User: The target is a BLUF domain-containing protein from Hymenobacter.

Target sequence: MHHIIYLSQATIPFNEAQLQHLLTQARDFNQMHQVTGMLLYGNDQFFQVLEGEKATVQLLYAHISQDPRHRDVITYADKAIPKRAFMDWSMAFQALPPQQLIEFAGYISPAEVQLERTNLGQADTLLLQLLRSFVLPEGS

Starting binder: REPLRLVPKEEDGKLKIEANPLEDFPNLRAEEVSVTKDEGTFVLKNDDEALLTLHFKKQDSGVWRLVGIKIEQ

Expert: The structures and binding effects here, however plausible, are all computed rather than measured.

User: If we introduce L28F, should we expect the binder to improve?

Expert: No, expect a decline. Strand residue Leu28 rests against the target's Leu126, as does Phe28, but the binder's Glu23 and Asp24 lose polar bonds to the target's Arg117. The larger ring may disturb their loop. The starting binder remains the template.

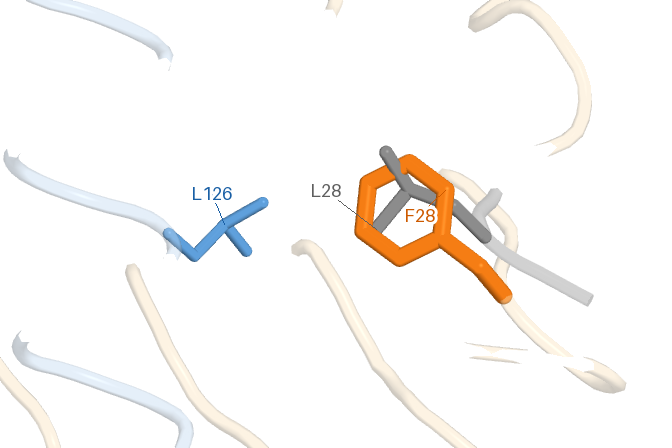
L28F beside target Leu126, with the old side chain gray, the new one orange and target residues blue. These views use one predicted model apiece and draw its polar contacts as dashes; a bond that most other predictions lack is treated as absent in the text.

User: Is predicted binding lower or higher after F25G+E49K?

Expert: Much lower, and the mutant cannot be placed reliably on the target. Loop residue Phe25 covers the target's Gln122, Thr125 and Leu126, while strand residue Glu49 only grazes Gln122. Losing the ring is the likelier cause, though the substitutions are not separated.

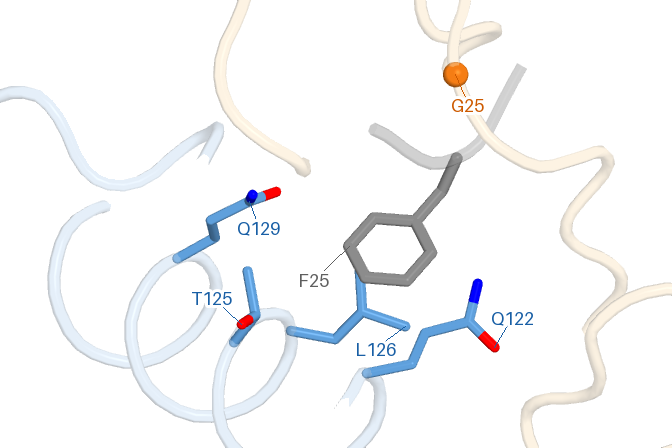
F25G with target Gln122, Thr125 and Leu126.

User: With I69M, would you predict a stronger or weaker binder?

Expert: Much weaker. Strand residue Ile69 meets the target's Tyr76, Leu127 and Leu130, and methionine adds Leu131 and Phe134. These contacts don't explain the drop, though a rigid, branched side chain may suit the strand better.

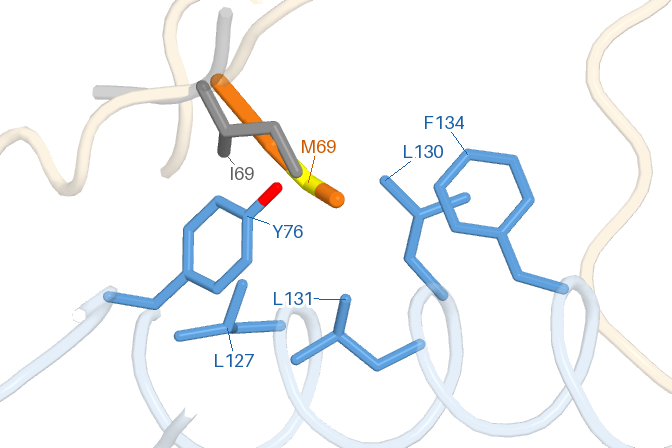
I69M among target Tyr76, Leu127, Leu130, Leu131 and Phe134.

User: Should we expect E49L+L52M to help?

Expert: No, expect a steep decline. Both strand positions keep their target partners, Gln122 faintly for 49, and Leu126 and Leu127 for 52. The binder's N-terminus gains contacts, but Glu23 and Asp24 lose polar bonds to the target's Arg117, which may matter more.

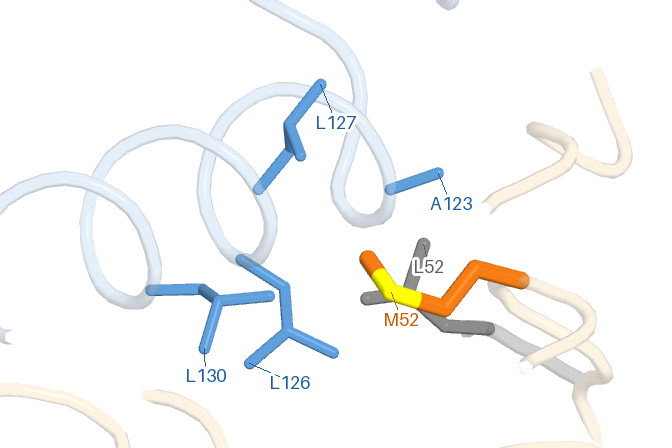
L52M near target Leu126 and Leu127.

User: Does D24Y+F25Q lower or raise predicted binding?

Expert: It lowers it sharply. The binder's Asp24 forms a salt bridge with the target's Arg117 and hydrogen-bonds to its backbone, whereas tyrosine merely leans on it. Gln25 loses the target's Thr125, and the binder's Glu23 loses its salt bridge too. The loop probably misses both charge and hydrophobic cover.

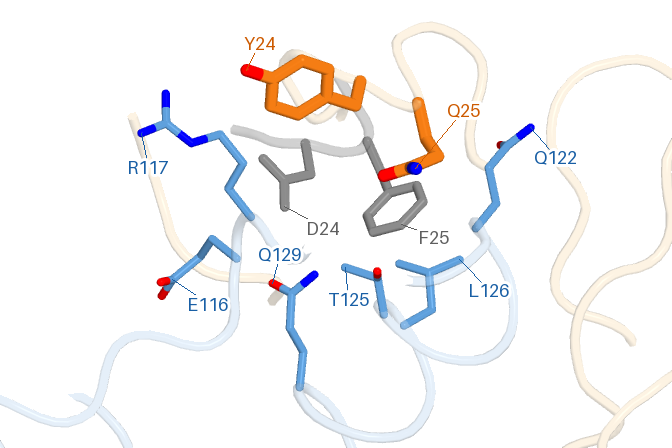
D24Y+F25Q facing target Glu116, Arg117, Gln122, Thr125 and Leu126.

User: Would you call Q73R a stronger or weaker binder in the model?

Expert: Much weaker. The binder's terminal Gln73 only brushes the target's Ala123, and arginine finds no lasting partner. The binder shifts and loses polar bonds to the target's Arg117, for reasons the local contacts don't reveal.

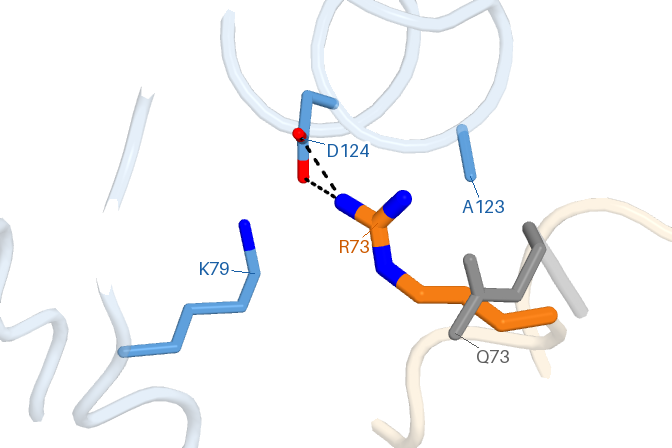
Q73R near target Lys79, Ala123 and Asp124.

User: If we introduce L4Y, should we expect improvement?

Expert: No, expect a decline. Loop residue Leu4 lies against the target's Gln129 and Leu130, and tyrosine keeps only Leu130. Its hydroxyl may be awkward on this largely hydrophobic helix face.

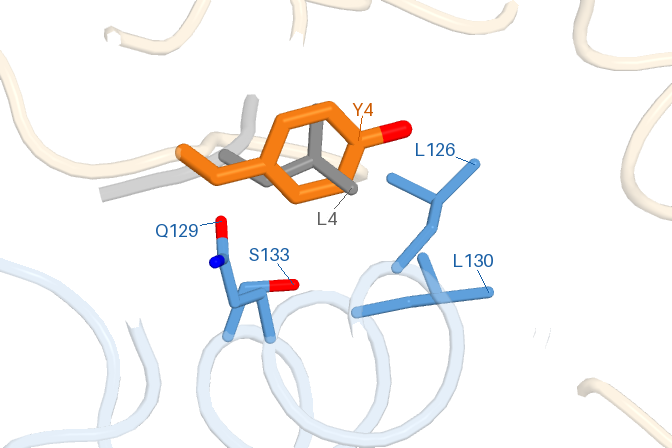
L4Y beside target Leu126, Gln129 and Leu130.

User: Is predicted binding lower or higher after E49Y?

Expert: Lower. The binder's faint contact with the target's Gln122 fades. Farther off, Glu23 and Asp24 lose their hold on the target's Arg117, and Asp24 sits near its like-charged Glu116, so the harm looks indirect.

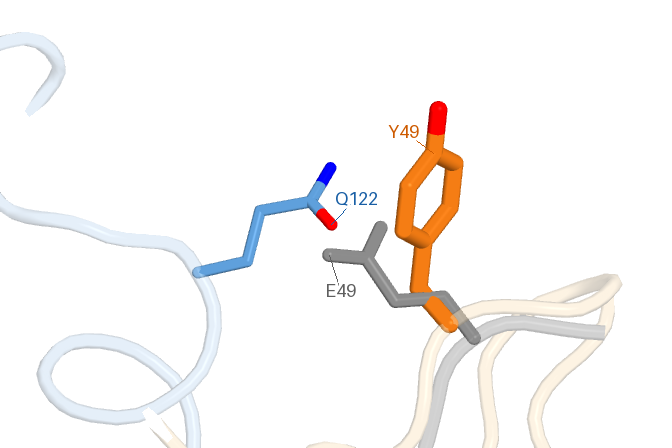
E49Y near target Gln122.

User: Would you predict L4E+E23L+L52V to be stronger or weaker?

Expert: Much weaker, with no trustworthy bound arrangement. The mutant puts a charge where Leu4 meets the target's Leu130, removes the acid paired with its Arg117, and shortens a side chain touching its Leu126 and Leu127. Any of these could contribute.

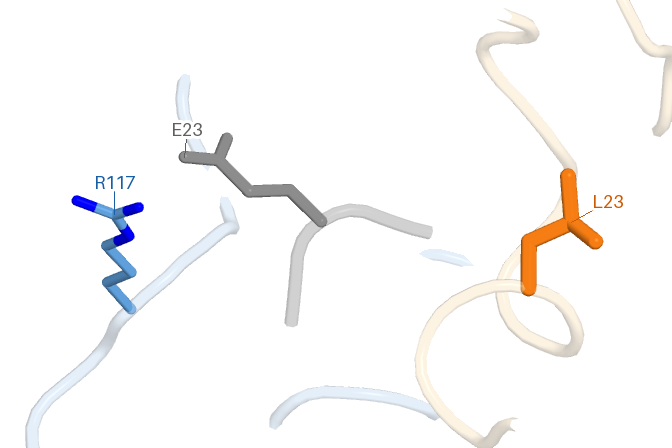
E23L near target Arg117, with the mutant overlaid on the template's pose.

User: Should we expect L4F to improve the binder?

Expert: Yes, improvement is expected. Phe4 keeps leucine's contacts with the target's Gln129 and Leu130 and also reaches Leu126. A flat, nonpolar ring seems to cover this helix face better, although the binder's Ile69 slips off Leu130. This mutant becomes the template.

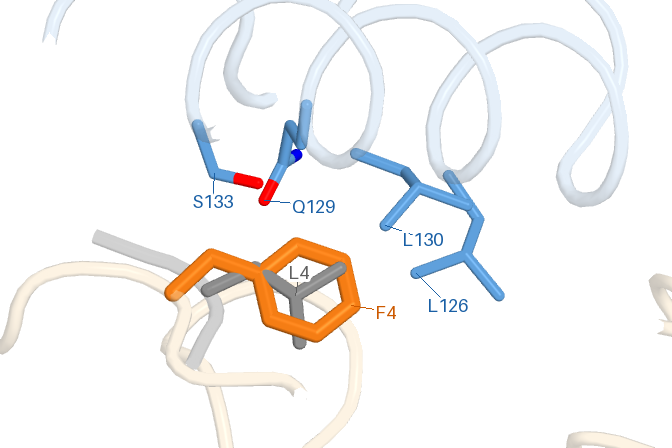
L4F against target Leu126, Gln129 and Leu130.

User: Is predicted binding lower or higher after F25D+I71V?

Expert: Much lower. Asp25 hydrogen-bonds to the target's Gln122 but gives up the ring's packing, while the shorter strand residue Val71 scarcely reaches the target's Leu127. The binder shifts, and Glu23 loses its salt bridge. New polar contacts apparently cannot replace the hydrophobic ones.

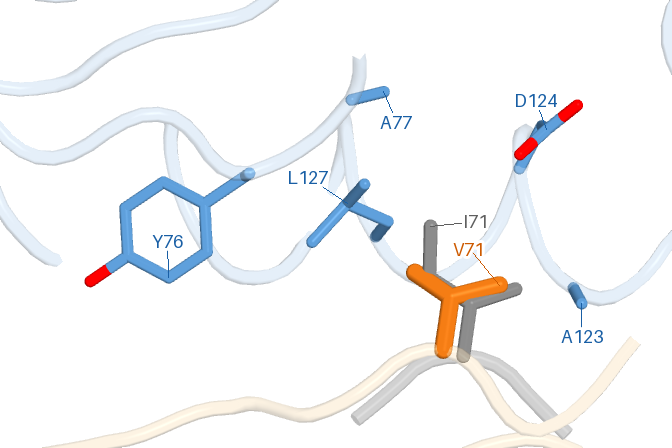
I71V near target Tyr76, Ala123, Asp124 and Leu127.

User: Does F4Y+E23V make a stronger or weaker binder in the model?

Expert: Weaker. Tyr4 keeps the target's Leu126 and Leu130 but loses Gln129, and uncharged Val23 cannot form a salt bridge with its Arg117. Either loss could be responsible.

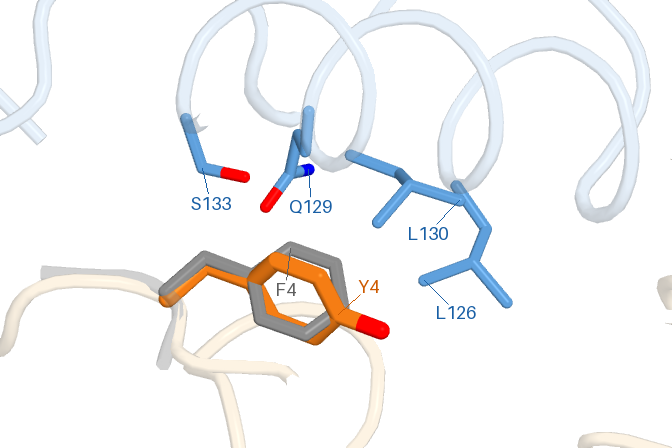
F4Y beside target Leu126, Gln129 and Leu130.

User: If we introduce P3R+L22N+L66V, should we expect improvement?

Expert: Yes, a gain is expected. Loop residue Pro3 touches the target's Glu138, whereas Arg3 hydrogen-bonds to the backbone of its Pro110, Ala111 and Val113, despite the like-charged Arg132 nearby. Loop position 22 stays marginal, strand residue Val66 keeps the target's Phe134, and Ile69 regains Leu130. Arginine is the plausible driver, but it isn't tested alone. All three substitutions enter the template.

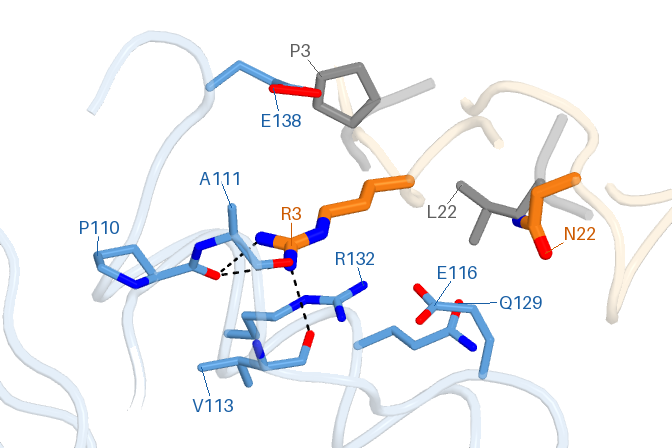
P3R+L22N with target Pro110, Ala111, Val113, Gln129 and Arg132.

User: Is predicted binding lower or higher after R3K+E23P+L52I?

Expert: Lower. Lys3 still bonds to the target's Ala111 and Val113 but misses Pro110, perhaps because an amine spans less than arginine's guanidinium. Pro23 lets go of the target's Arg117, while Ile52 keeps leucine's partners. The blame can't be apportioned.

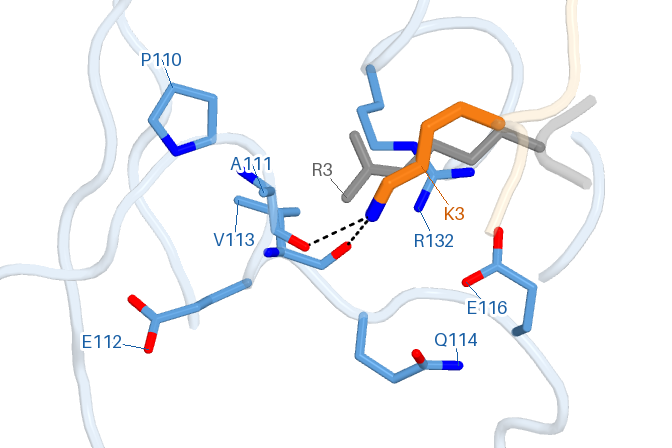
R3K near target Pro110, Ala111, Val113 and Arg132.

User: Would you predict a stronger or weaker binder with R3W+L51Y+Q73L?

Expert: Much weaker. Trp3 lies against the target's Pro110, Val113 and Arg132 without arginine's backbone hydrogen bonds, plausibly a major cost. Strand residue Tyr51 hydrogen-bonds to the target's Gln122 but loses Ala123, and position 73 stays peripheral.

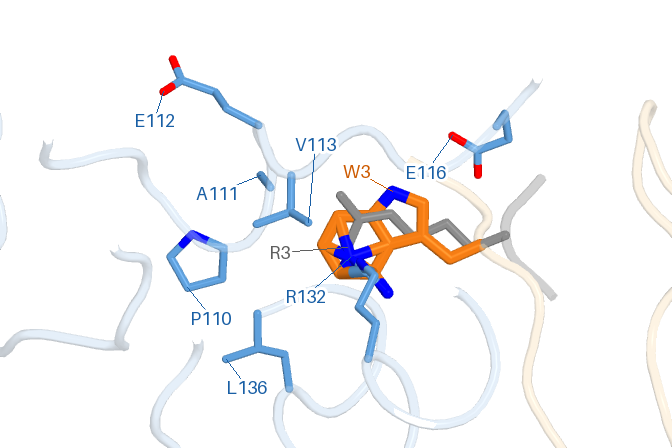
R3W beside target Pro110, Val113 and Arg132.

User: Should we expect Q59E+I71L to help?

Expert: Yes, improvement is expected. Strand position 59 stays clear of the target, and Leu71 touches the target's Leu127 just as isoleucine does. The contacts don't explain the gain, which could reflect side-chain shape or overall charge. Both substitutions join the template.

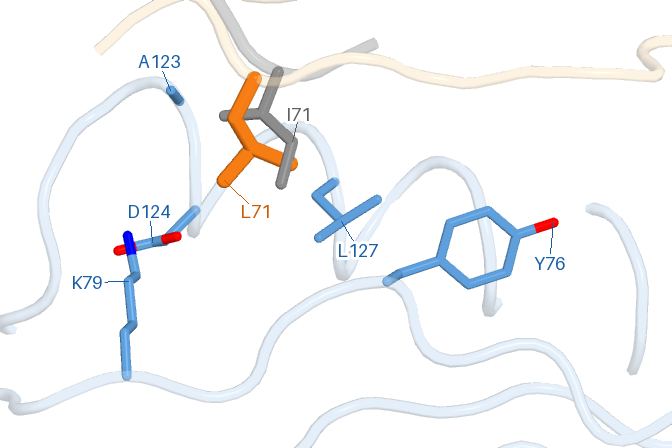
I71L near target Tyr76 and Leu127.

User: On this template, is predicted binding lower or higher after F4Y alone?

Expert: Much lower. Tyr4 leaves the target's Leu126, Gln129 and Leu130 and only skims Ser133. The added hydroxyl again seems ill suited here, and a new hydrogen bond from the binder's Asn22 to Gln129 doesn't compensate.

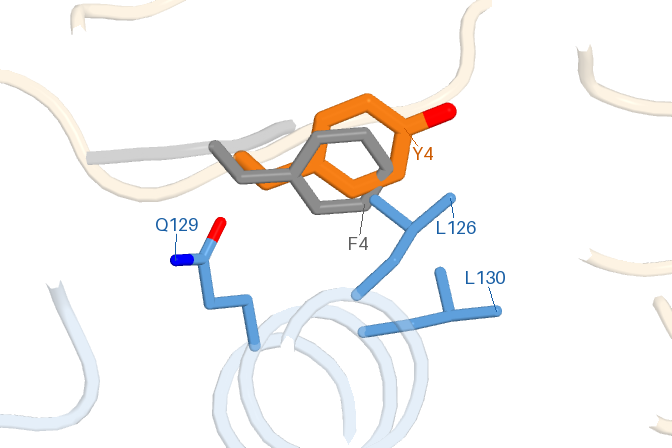
F4Y with target Leu126, Gln129 and Leu130.

User: Would you predict F4K to be stronger or weaker?

Expert: Weaker. Lys4 also abandons that patch, just grazing the target's Ser133 and Glu138, and the binder's Arg3 loses its backbone hydrogen bonds. A charged chain probably anchors this loop poorly.

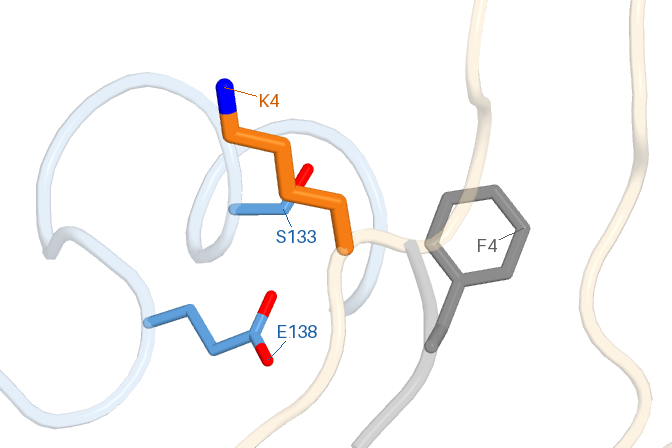
F4K near target Ser133 and Glu138, with the old binder overlaid on the new pose.

User: If we introduce F4W, should we expect improvement?

Expert: No, expect a steep decline. Trp4 touches the target's Leu126, Gln129 and Leu130 as phenylalanine does, so the contacts offer no explanation. The larger ring may simply fit less well.

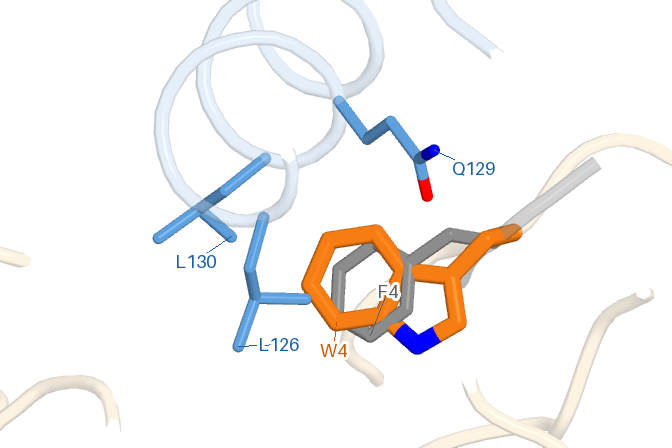
F4W against target Leu126, Gln129 and Leu130.

User: Which design is best overall, and what does this target want?

Expert: The best carries P3R+L4F+L22N+Q59E+L66V+I71L. It is predicted to bind far better than the start, with a confidently modelled interface.

Its sequence: RERFRLVPKEEDGKLKIEANPNEDFPNLRAEEVSVTKDEGTFVLKNDDEALLTLHFKKEDSGVWRVVGIKLEQ

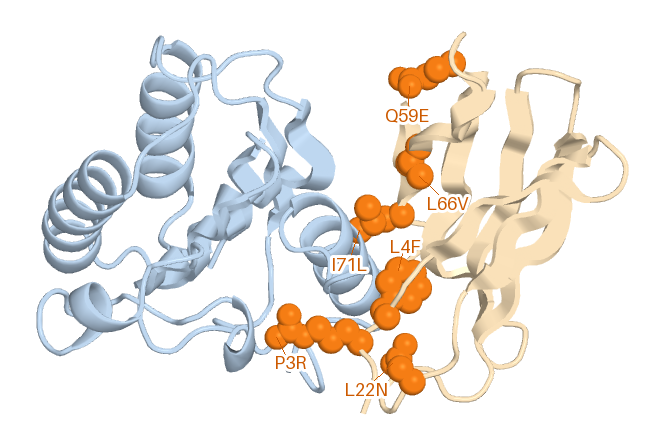
The final complex, with the target pale blue, the binder pale orange and side chains that differ from the start as orange spheres.

The predictions favor hydrophobic cover of the target's helix around Leu126, Leu127 and Leu130. Binder loops supply Phe4 and Phe25, and its strands supply the aliphatic Leu6, Leu28, Leu44, Leu51, Leu52, Ile69 and Leu71, with Val66 against the target's Phe134. Phenylalanine is the clearest preference at position 4, ahead of leucine, tyrosine, lysine and tryptophan.

Around that core they favor polar anchors, though the evidence comes from combined substitutions. The binder's Arg3 bonds to the target's backbone at Pro110, Ala111 and Val113, and forms a salt bridge with Glu138 in the final model. Its acidic Glu23 and Asp24 hold the target's Arg117.

They disfavor replacing Phe25 with glycine or a polar residue, and placing phenylalanine at 28 or methionine at 69. Even peripheral positions 49 and 73 call for care, since substitutions there can loosen the hold on Arg117 and lower predicted binding.